# Tuning a minibinder against a universal stress protein

A single tryptophan stands out in the binding site of this universal stress protein from Bacillota. It projects from a helix, and the site also takes in a hydrophobic strand, the end of another helix and several loops. The binder is a 66-residue miniprotein.

Target sequence: MKKVLLPIDGTRRSLQTVDWLKDNYKPDEVEITMFMVTDSVGEMELKAKYTSAQEYMMSVMKHSSDDELVDLGYKVDYETAYGNPGEEIVKYAKKEKFDAIIMTKSTKDGWFSTIGSVTTYCVKYADTVVMIIPEKHS

Starting binder: SLFDKILNAPPETPEDDAALLRFLESDSAIIVQRKKVDDKTKVFVYVFNEDGTVTQYEIDNLDLLQ

Modelled complex:
């Protein structure tokens, strides 16, 4: 049983990790934690609609993936943090002793060949294994 | 499992971090693992080729990754 961390930022590209995981691991092989990080600016704007940024981030992650993965039998946990995404991902993965961080090359649309700053940070600084999945071009 | 394939990958010549950028621009799945070896941090990159084989690379520094 492997513990895997899936950084999620709400973009369609970042959710390819969910699809890849379903194709490459059975429910009894992995425990999944979805992890979303935000800074304080977005928190103030969203607070008028939600009671906290944590509530907003939980809503985003659950809307994106939860029913499908849970219906297939995966164990799915959700965690959030405030701060710099790369720093928080690396710190959390080490603290909770994850076996791997699974991510796309980038989360920006239209950048098929360019590695994103969050992925670069994780590759440079994570003590945890970083898995960078193949992505569809279209 | 993918972790078992890493354990069996044959060693290759050391590469620089420009090679890592080429691998990251490819369509292959890539695993990056950091290990301490003799007081140095070394970066191992495993490229999962289309034919099902795994190639291991050792990269000594990551300065080109910004």

All structures here are computed, and every verdict on binding is a prediction from a modelled interface, not a measurement. Each candidate makes one or more swaps in the parent sequence, the best binder so far.

## Leu24→Gln/Ile30→Phe

Leu24, in the binder's second helix, rests against target Ile115 and Ile132 and makes a backbone hydrogen bond to Lys105. Ile30, in the binder's second strand, pairs its backbone with target Ile132.

Together the swaps are expected to hurt, and the binder cannot be placed reliably. A polar glutamine or a bulky phenylalanine could each disturb the fit around Ile132.

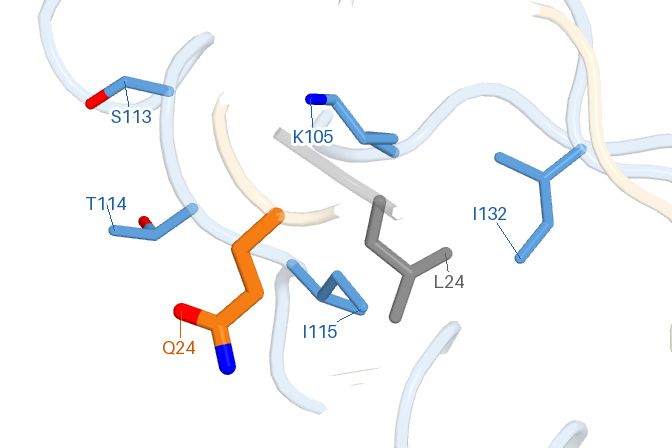
Leu24→Gln, with the old side chain gray, the new one orange, and target residues including Lys105, Ile115 and Ile132 blue. Dashes in these pictures mark polar contacts in a single prediction; the text follows the consensus of the predictions, so the two can differ.

## Phe3→Asn/Ser26→Tyr

Phe3, in the binder's first helix, leans on target Lys2, while loop residue Ser26 has a backbone hydrogen bond to target Lys105.

This candidate is predicted to be harmful. Tyr26 keeps the bond, but Asn3 only grazes Lys2. Lost aromatic packing is a plausible cause, though neither swap is tested alone.

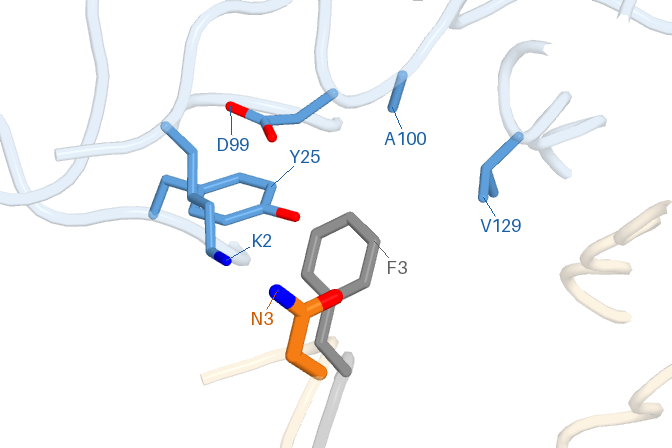
Phe3→Asn near target Lys2, Tyr25 and Ala100.

## Leu24→Tyr

An aromatic ring replaces the leucine lying against target Ile115 and Ile132.

The swap is expected to hurt, and no dependable bound arrangement emerges. Tyrosine may be too long or too polar for this aliphatic patch.

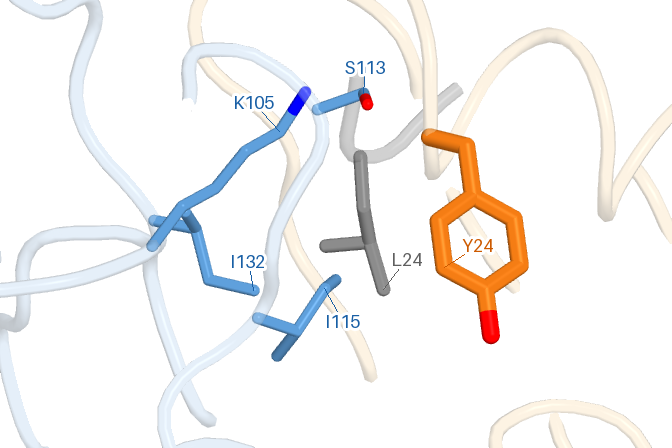
Leu24→Tyr beside target Lys105, Ser113, Ile115 and Ile132.

## Leu62→Tyr

Leu62, in a loop near the binder's C-terminus, lies against target Lys124.

Tyrosine is predicted to be very harmful. The binder's position becomes uncertain, perhaps because a rigid ring fits poorly where leucine meets the lysine.

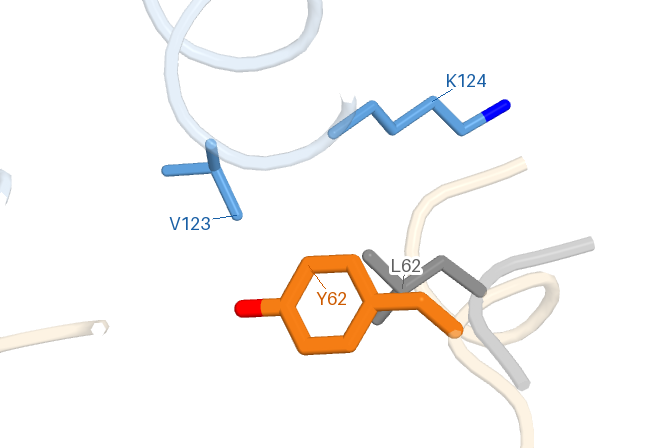
Leu62→Tyr with target Val123 and Lys124.

## Asp27→Asn/Val32→Met

The binder's loop residue Asp27 hydrogen-bonds to target His137. Its strand residue Val32 touches target Val123 and pairs backbones with Val130.

The pair is expected to hurt, leaving no trustworthy contacts to read. Either the lost charge or the loss of a compact, strand-favoring valine could be responsible.

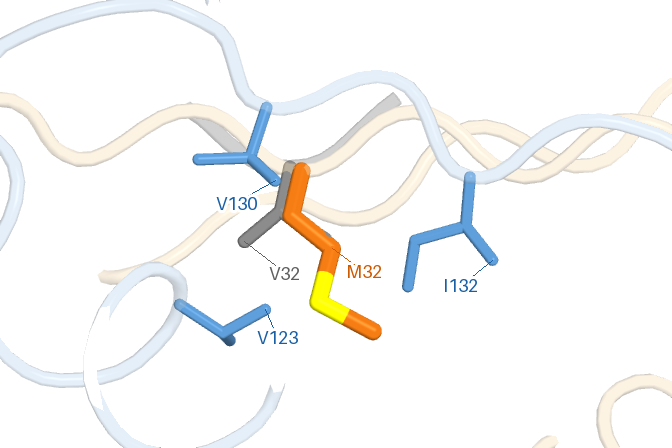
Val32→Met among target Val123, Val130 and Ile132.

## Glu25→Lys/Ile30→Thr

Glu25, in the binder's second helix, has no consistent target partner, whereas Ile30 pairs with the backbone of target Ile132.

The prediction is strongly harmful, with no settled placement of the binder. Charge reversal and a more polar strand are both possible causes.

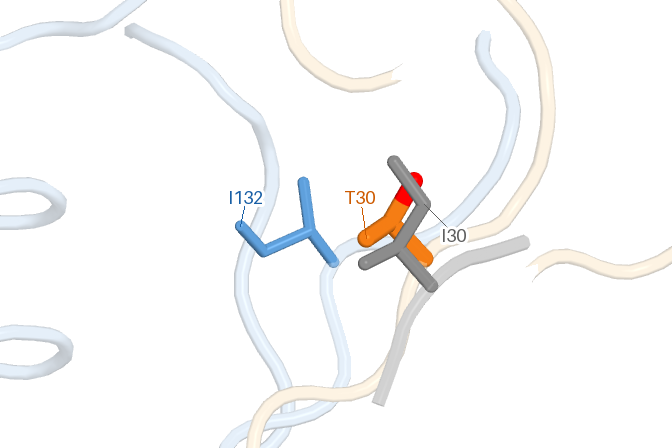
Ile30→Thr opposite target Ile132.

## Leu24→Gln

Glutamine again replaces the leucine that touches target Ile115 and Ile132, now as the only swap.

It is expected to hurt, and the complex is again uncertain, so the earlier setback does not require Phe30. Taken with tyrosine, this suggests that the patch prefers a medium-sized, nonpolar side chain.

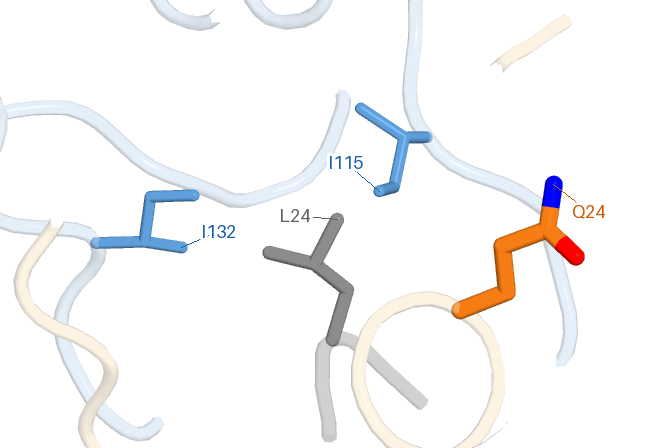
Leu24→Gln facing target Ile115 and Ile132.

## Ala9→Val

Ala9 sits in a binder loop without lasting contact with the target.

Valine is predicted to be harmless but brings no gain, so the parent sequence stays. It makes no regular contact either, which probably explains the indifference.

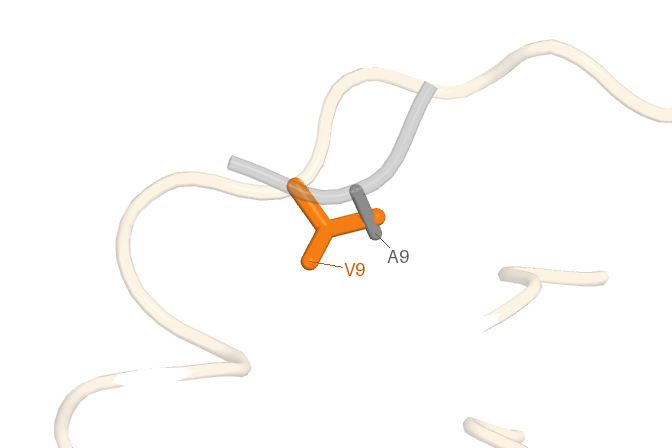
Ala9→Val, with no target residue close enough to draw.

## Arg34→Lys

Arg34, on the binder's second strand, lies against target Lys124 and Tyr125 and hydrogen-bonds to the Lys124 backbone.

Lysine is expected to help greatly, and this candidate becomes the parent sequence. Lys34 bonds to the backbones of target Val123, Lys124 and Ala126 and rests against Ala126, while binder Ile30 gains packing with target Ile132. A helix ends in exposed carbonyl oxygens, and lysine's compact ammonium group probably caps these better than arginine's broad, flat guanidinium.

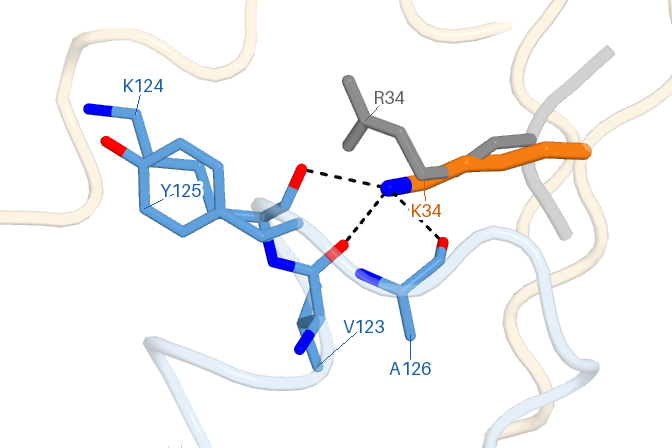
Arg34→Lys with target Val123, Lys124, Tyr125 and Ala126.

## Val32→Thr

Val32 touches target Val123 and pairs with the Val130 backbone. Threonine has nearly the same shape, with a hydroxyl in place of a methyl.

This swap is expected to hurt badly, and the model offers no reliable complex. Burying a hydroxyl against valine likely costs hydrogen bonds to water without replacing them.

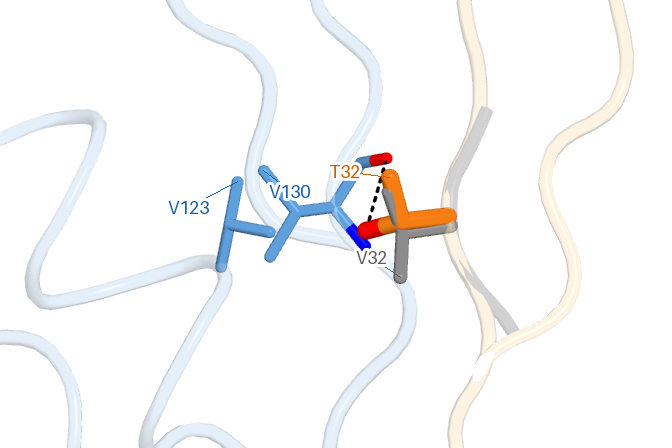
Val32→Thr next to target Val123 and Val130.

## Asp63→Asn

Asp63, in the binder's C-terminal loop, only brushes target Lys124.

Asparagine is predicted to be helpful and joins Lys34 in the parent sequence. It touches Lys124 just as lightly, so the contacts do not explain the gain.

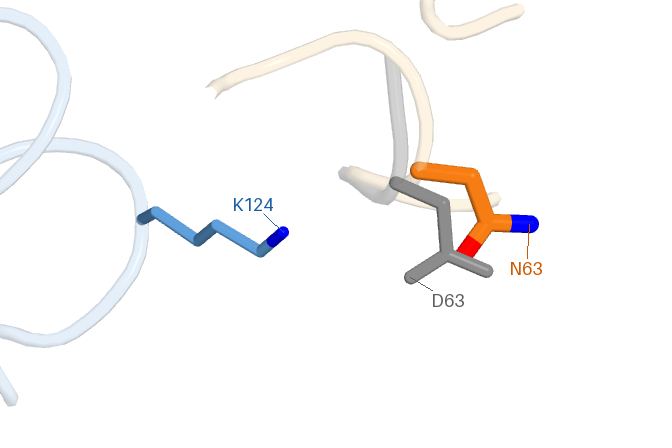
Asp63→Asn near target Lys124.

## Ser28→Asn

Ser28, in the loop leading into the binder's second strand, makes a backbone hydrogen bond to target Lys105.

The swap is predicted to be very harmful. Asn28 loses that bond and merely skims target Ile132. Binder Leu24 also parts from target Val123, and binder Glu25 from target Ile115, suggesting that the altered loop shifts the preceding helix.

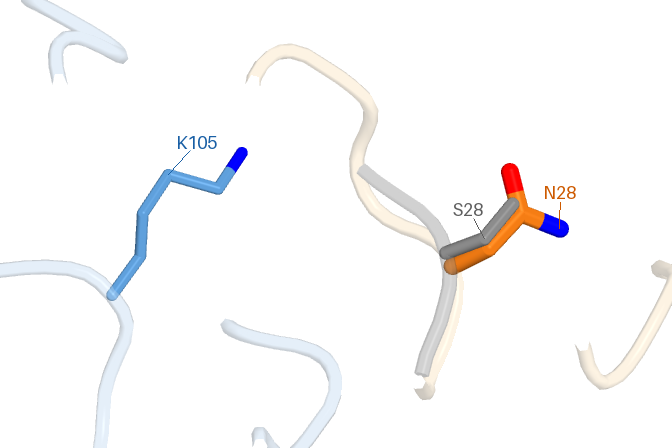
Ser28→Asn beside target Lys105.

## Asp27→Val/Ile31→Leu

In the current parent sequence, Asp27 touches target Glu135, pairs with its backbone and hydrogen-bonds to His137. The binder's strand residue Ile31 rests on target Met131.

These swaps are expected to hurt severely, and the bound position is unresolved. Valine cannot make side-chain hydrogen bonds, and leucine favors strands less than isoleucine does; either might matter.

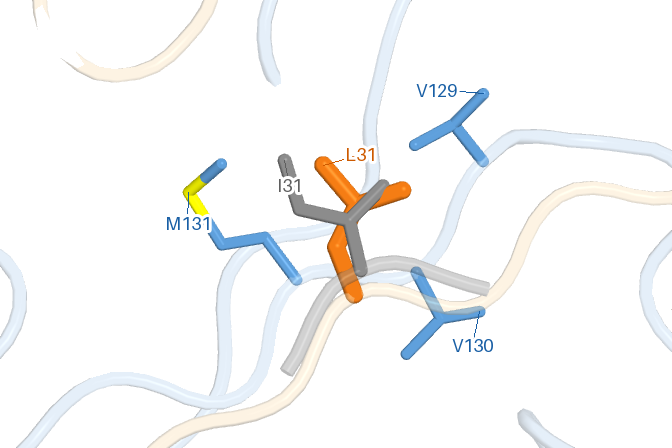
Ile31→Leu alongside target Val129, Val130 and Met131.

## Ile30→Ala

Binder Ile30 now meets target Ile132 through both backbone pairing and packing.

Trimming it to alanine is predicted to be strongly harmful. The backbone bond survives but the packing goes, as do the contacts of binder Leu24 and Glu25 with target Val123 and Ile115, respectively. Binder Phe23 newly reaches target Lys105 and Ile132, and binder Ala29 reaches Ile133. The interface seems to rearrange around the gap without making up for it.

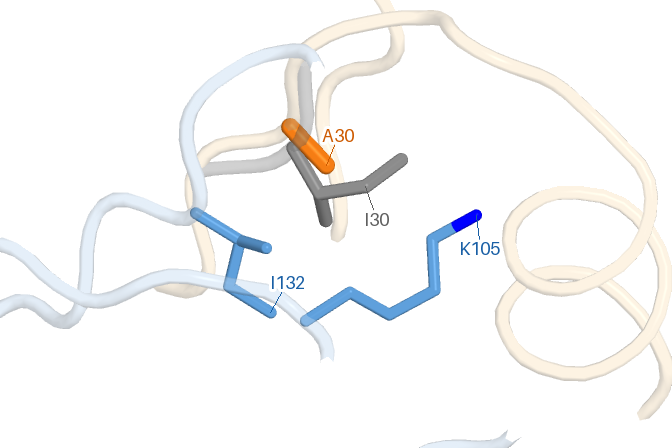
Ile30→Ala with target Lys105 and Ile132.

## Ser28→Asn/Ala29→Ile

Two neighbors in a binder loop change: Ser28, with its backbone bond to target Lys105, and Ala29, which touches target Pro134.

The combination is expected to help, and both swaps enter the parent sequence. Asn28 only grazes target Lys105, Ile132 and Pro134, but Ile29 contacts Trp20 as well as Pro134. Binder Leu24 gains packing with target Ile132, and binder Leu65 with target Thr120. Since Asn28 alone is predicted to be very harmful in the same background, the rescue belongs to Ile29, probably because its larger hydrophobic side chain reaches the tryptophan.

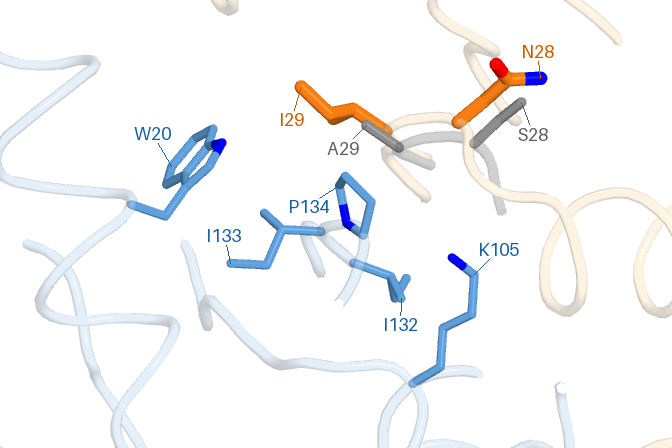
Ser28→Asn/Ala29→Ile among target Trp20, Lys105, Ile132 and Pro134.

## Lys34→Arg

Arginine returns in place of the lysine that bonds to the backbones of target Val123, Lys124 and Ala126.

The reversal is expected to hurt greatly. Arg34 lies against Lys124 and Tyr125 again and keeps only the bond to Lys124, supporting the idea that lysine caps this helix better.

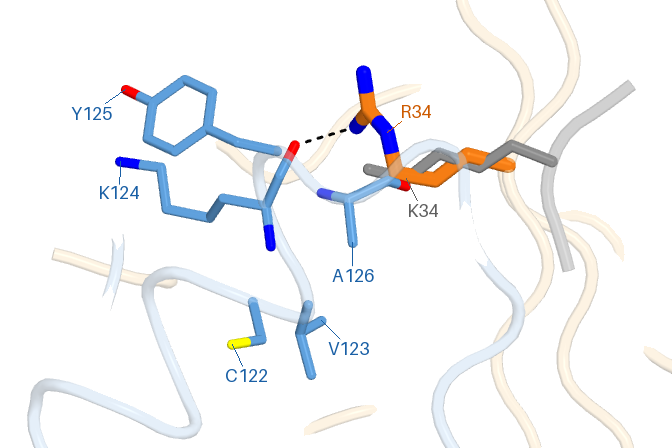
Lys34→Arg with target residues Cys122 through Ala126.

## Leu20→Met/Ser26→Ala

Leu20, in the binder's second helix, makes glancing contact with target Val123. Binder Ser26 has a backbone bond to target Lys105.

This candidate is predicted to be very harmful. Ala26 retains the bond, but Met20 finds no consistent partner, and binder Leu24 loses target Val123 and Ile132. The helix may have shifted, though the blame cannot be divided between the swaps.

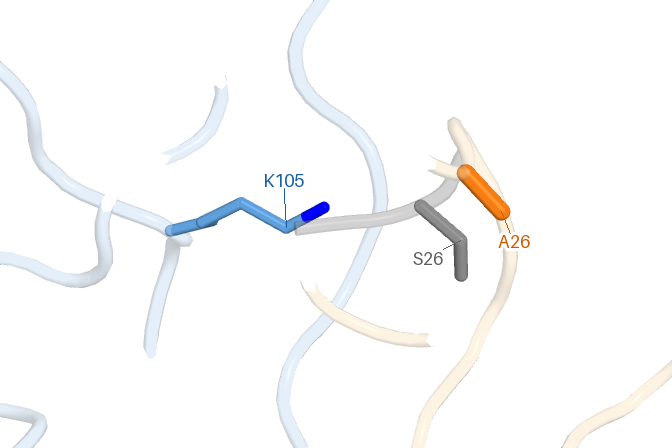
Ser26→Ala near target Lys105.

## The final design: Ser28→Asn/Ala29→Ile/Arg34→Lys/Asp63→Asn

The best design carries these four swaps. Its interface is confidently modelled, and it is predicted to bind far better than the starting binder.

Final sequence: SLFDKILNAPPETPEDDAALLRFLESDNIIIVQKKKVDDKTKVFVYVFNEDGTVTQYEIDNLNLLQ

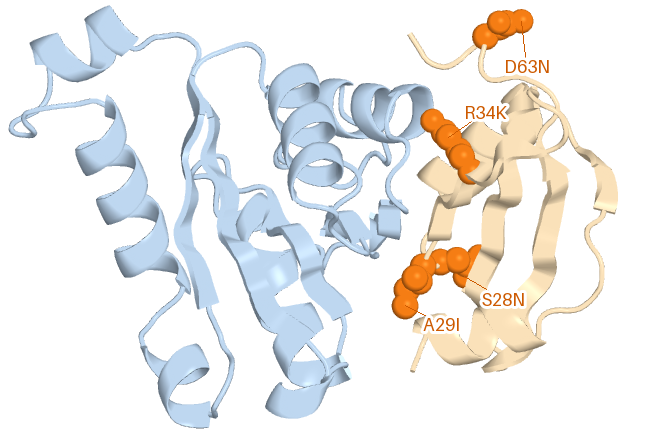
The final complex, with the target pale blue, the binder pale orange and the changed side chains as orange spheres.

## What this target wants

The predictions favor a binder strand, positions 30 to 34, that pairs with target Val130 and Ile132. They prefer branched hydrophobic side chains along it, as in Ile30, Ile31 and Val32, and lysine at 34 to meet the backbone at the target's helix end.

Around that strand, they favor leucine at binder position 24 against target Ile115, Val123 and Ile132, isoleucine at 29 against Trp20 and Pro134, and leucine at 62 against Lys124. Binder Leu2, Phe3 and Leu65 add further nonpolar contact, and asparagine is preferred to aspartate at 63 for no evident reason.

The swaps to avoid, on these predictions, are glutamine or tyrosine at 24, alanine at 30, threonine at 32, arginine at 34, tyrosine at 62, and asparagine at 28 without isoleucine beside it.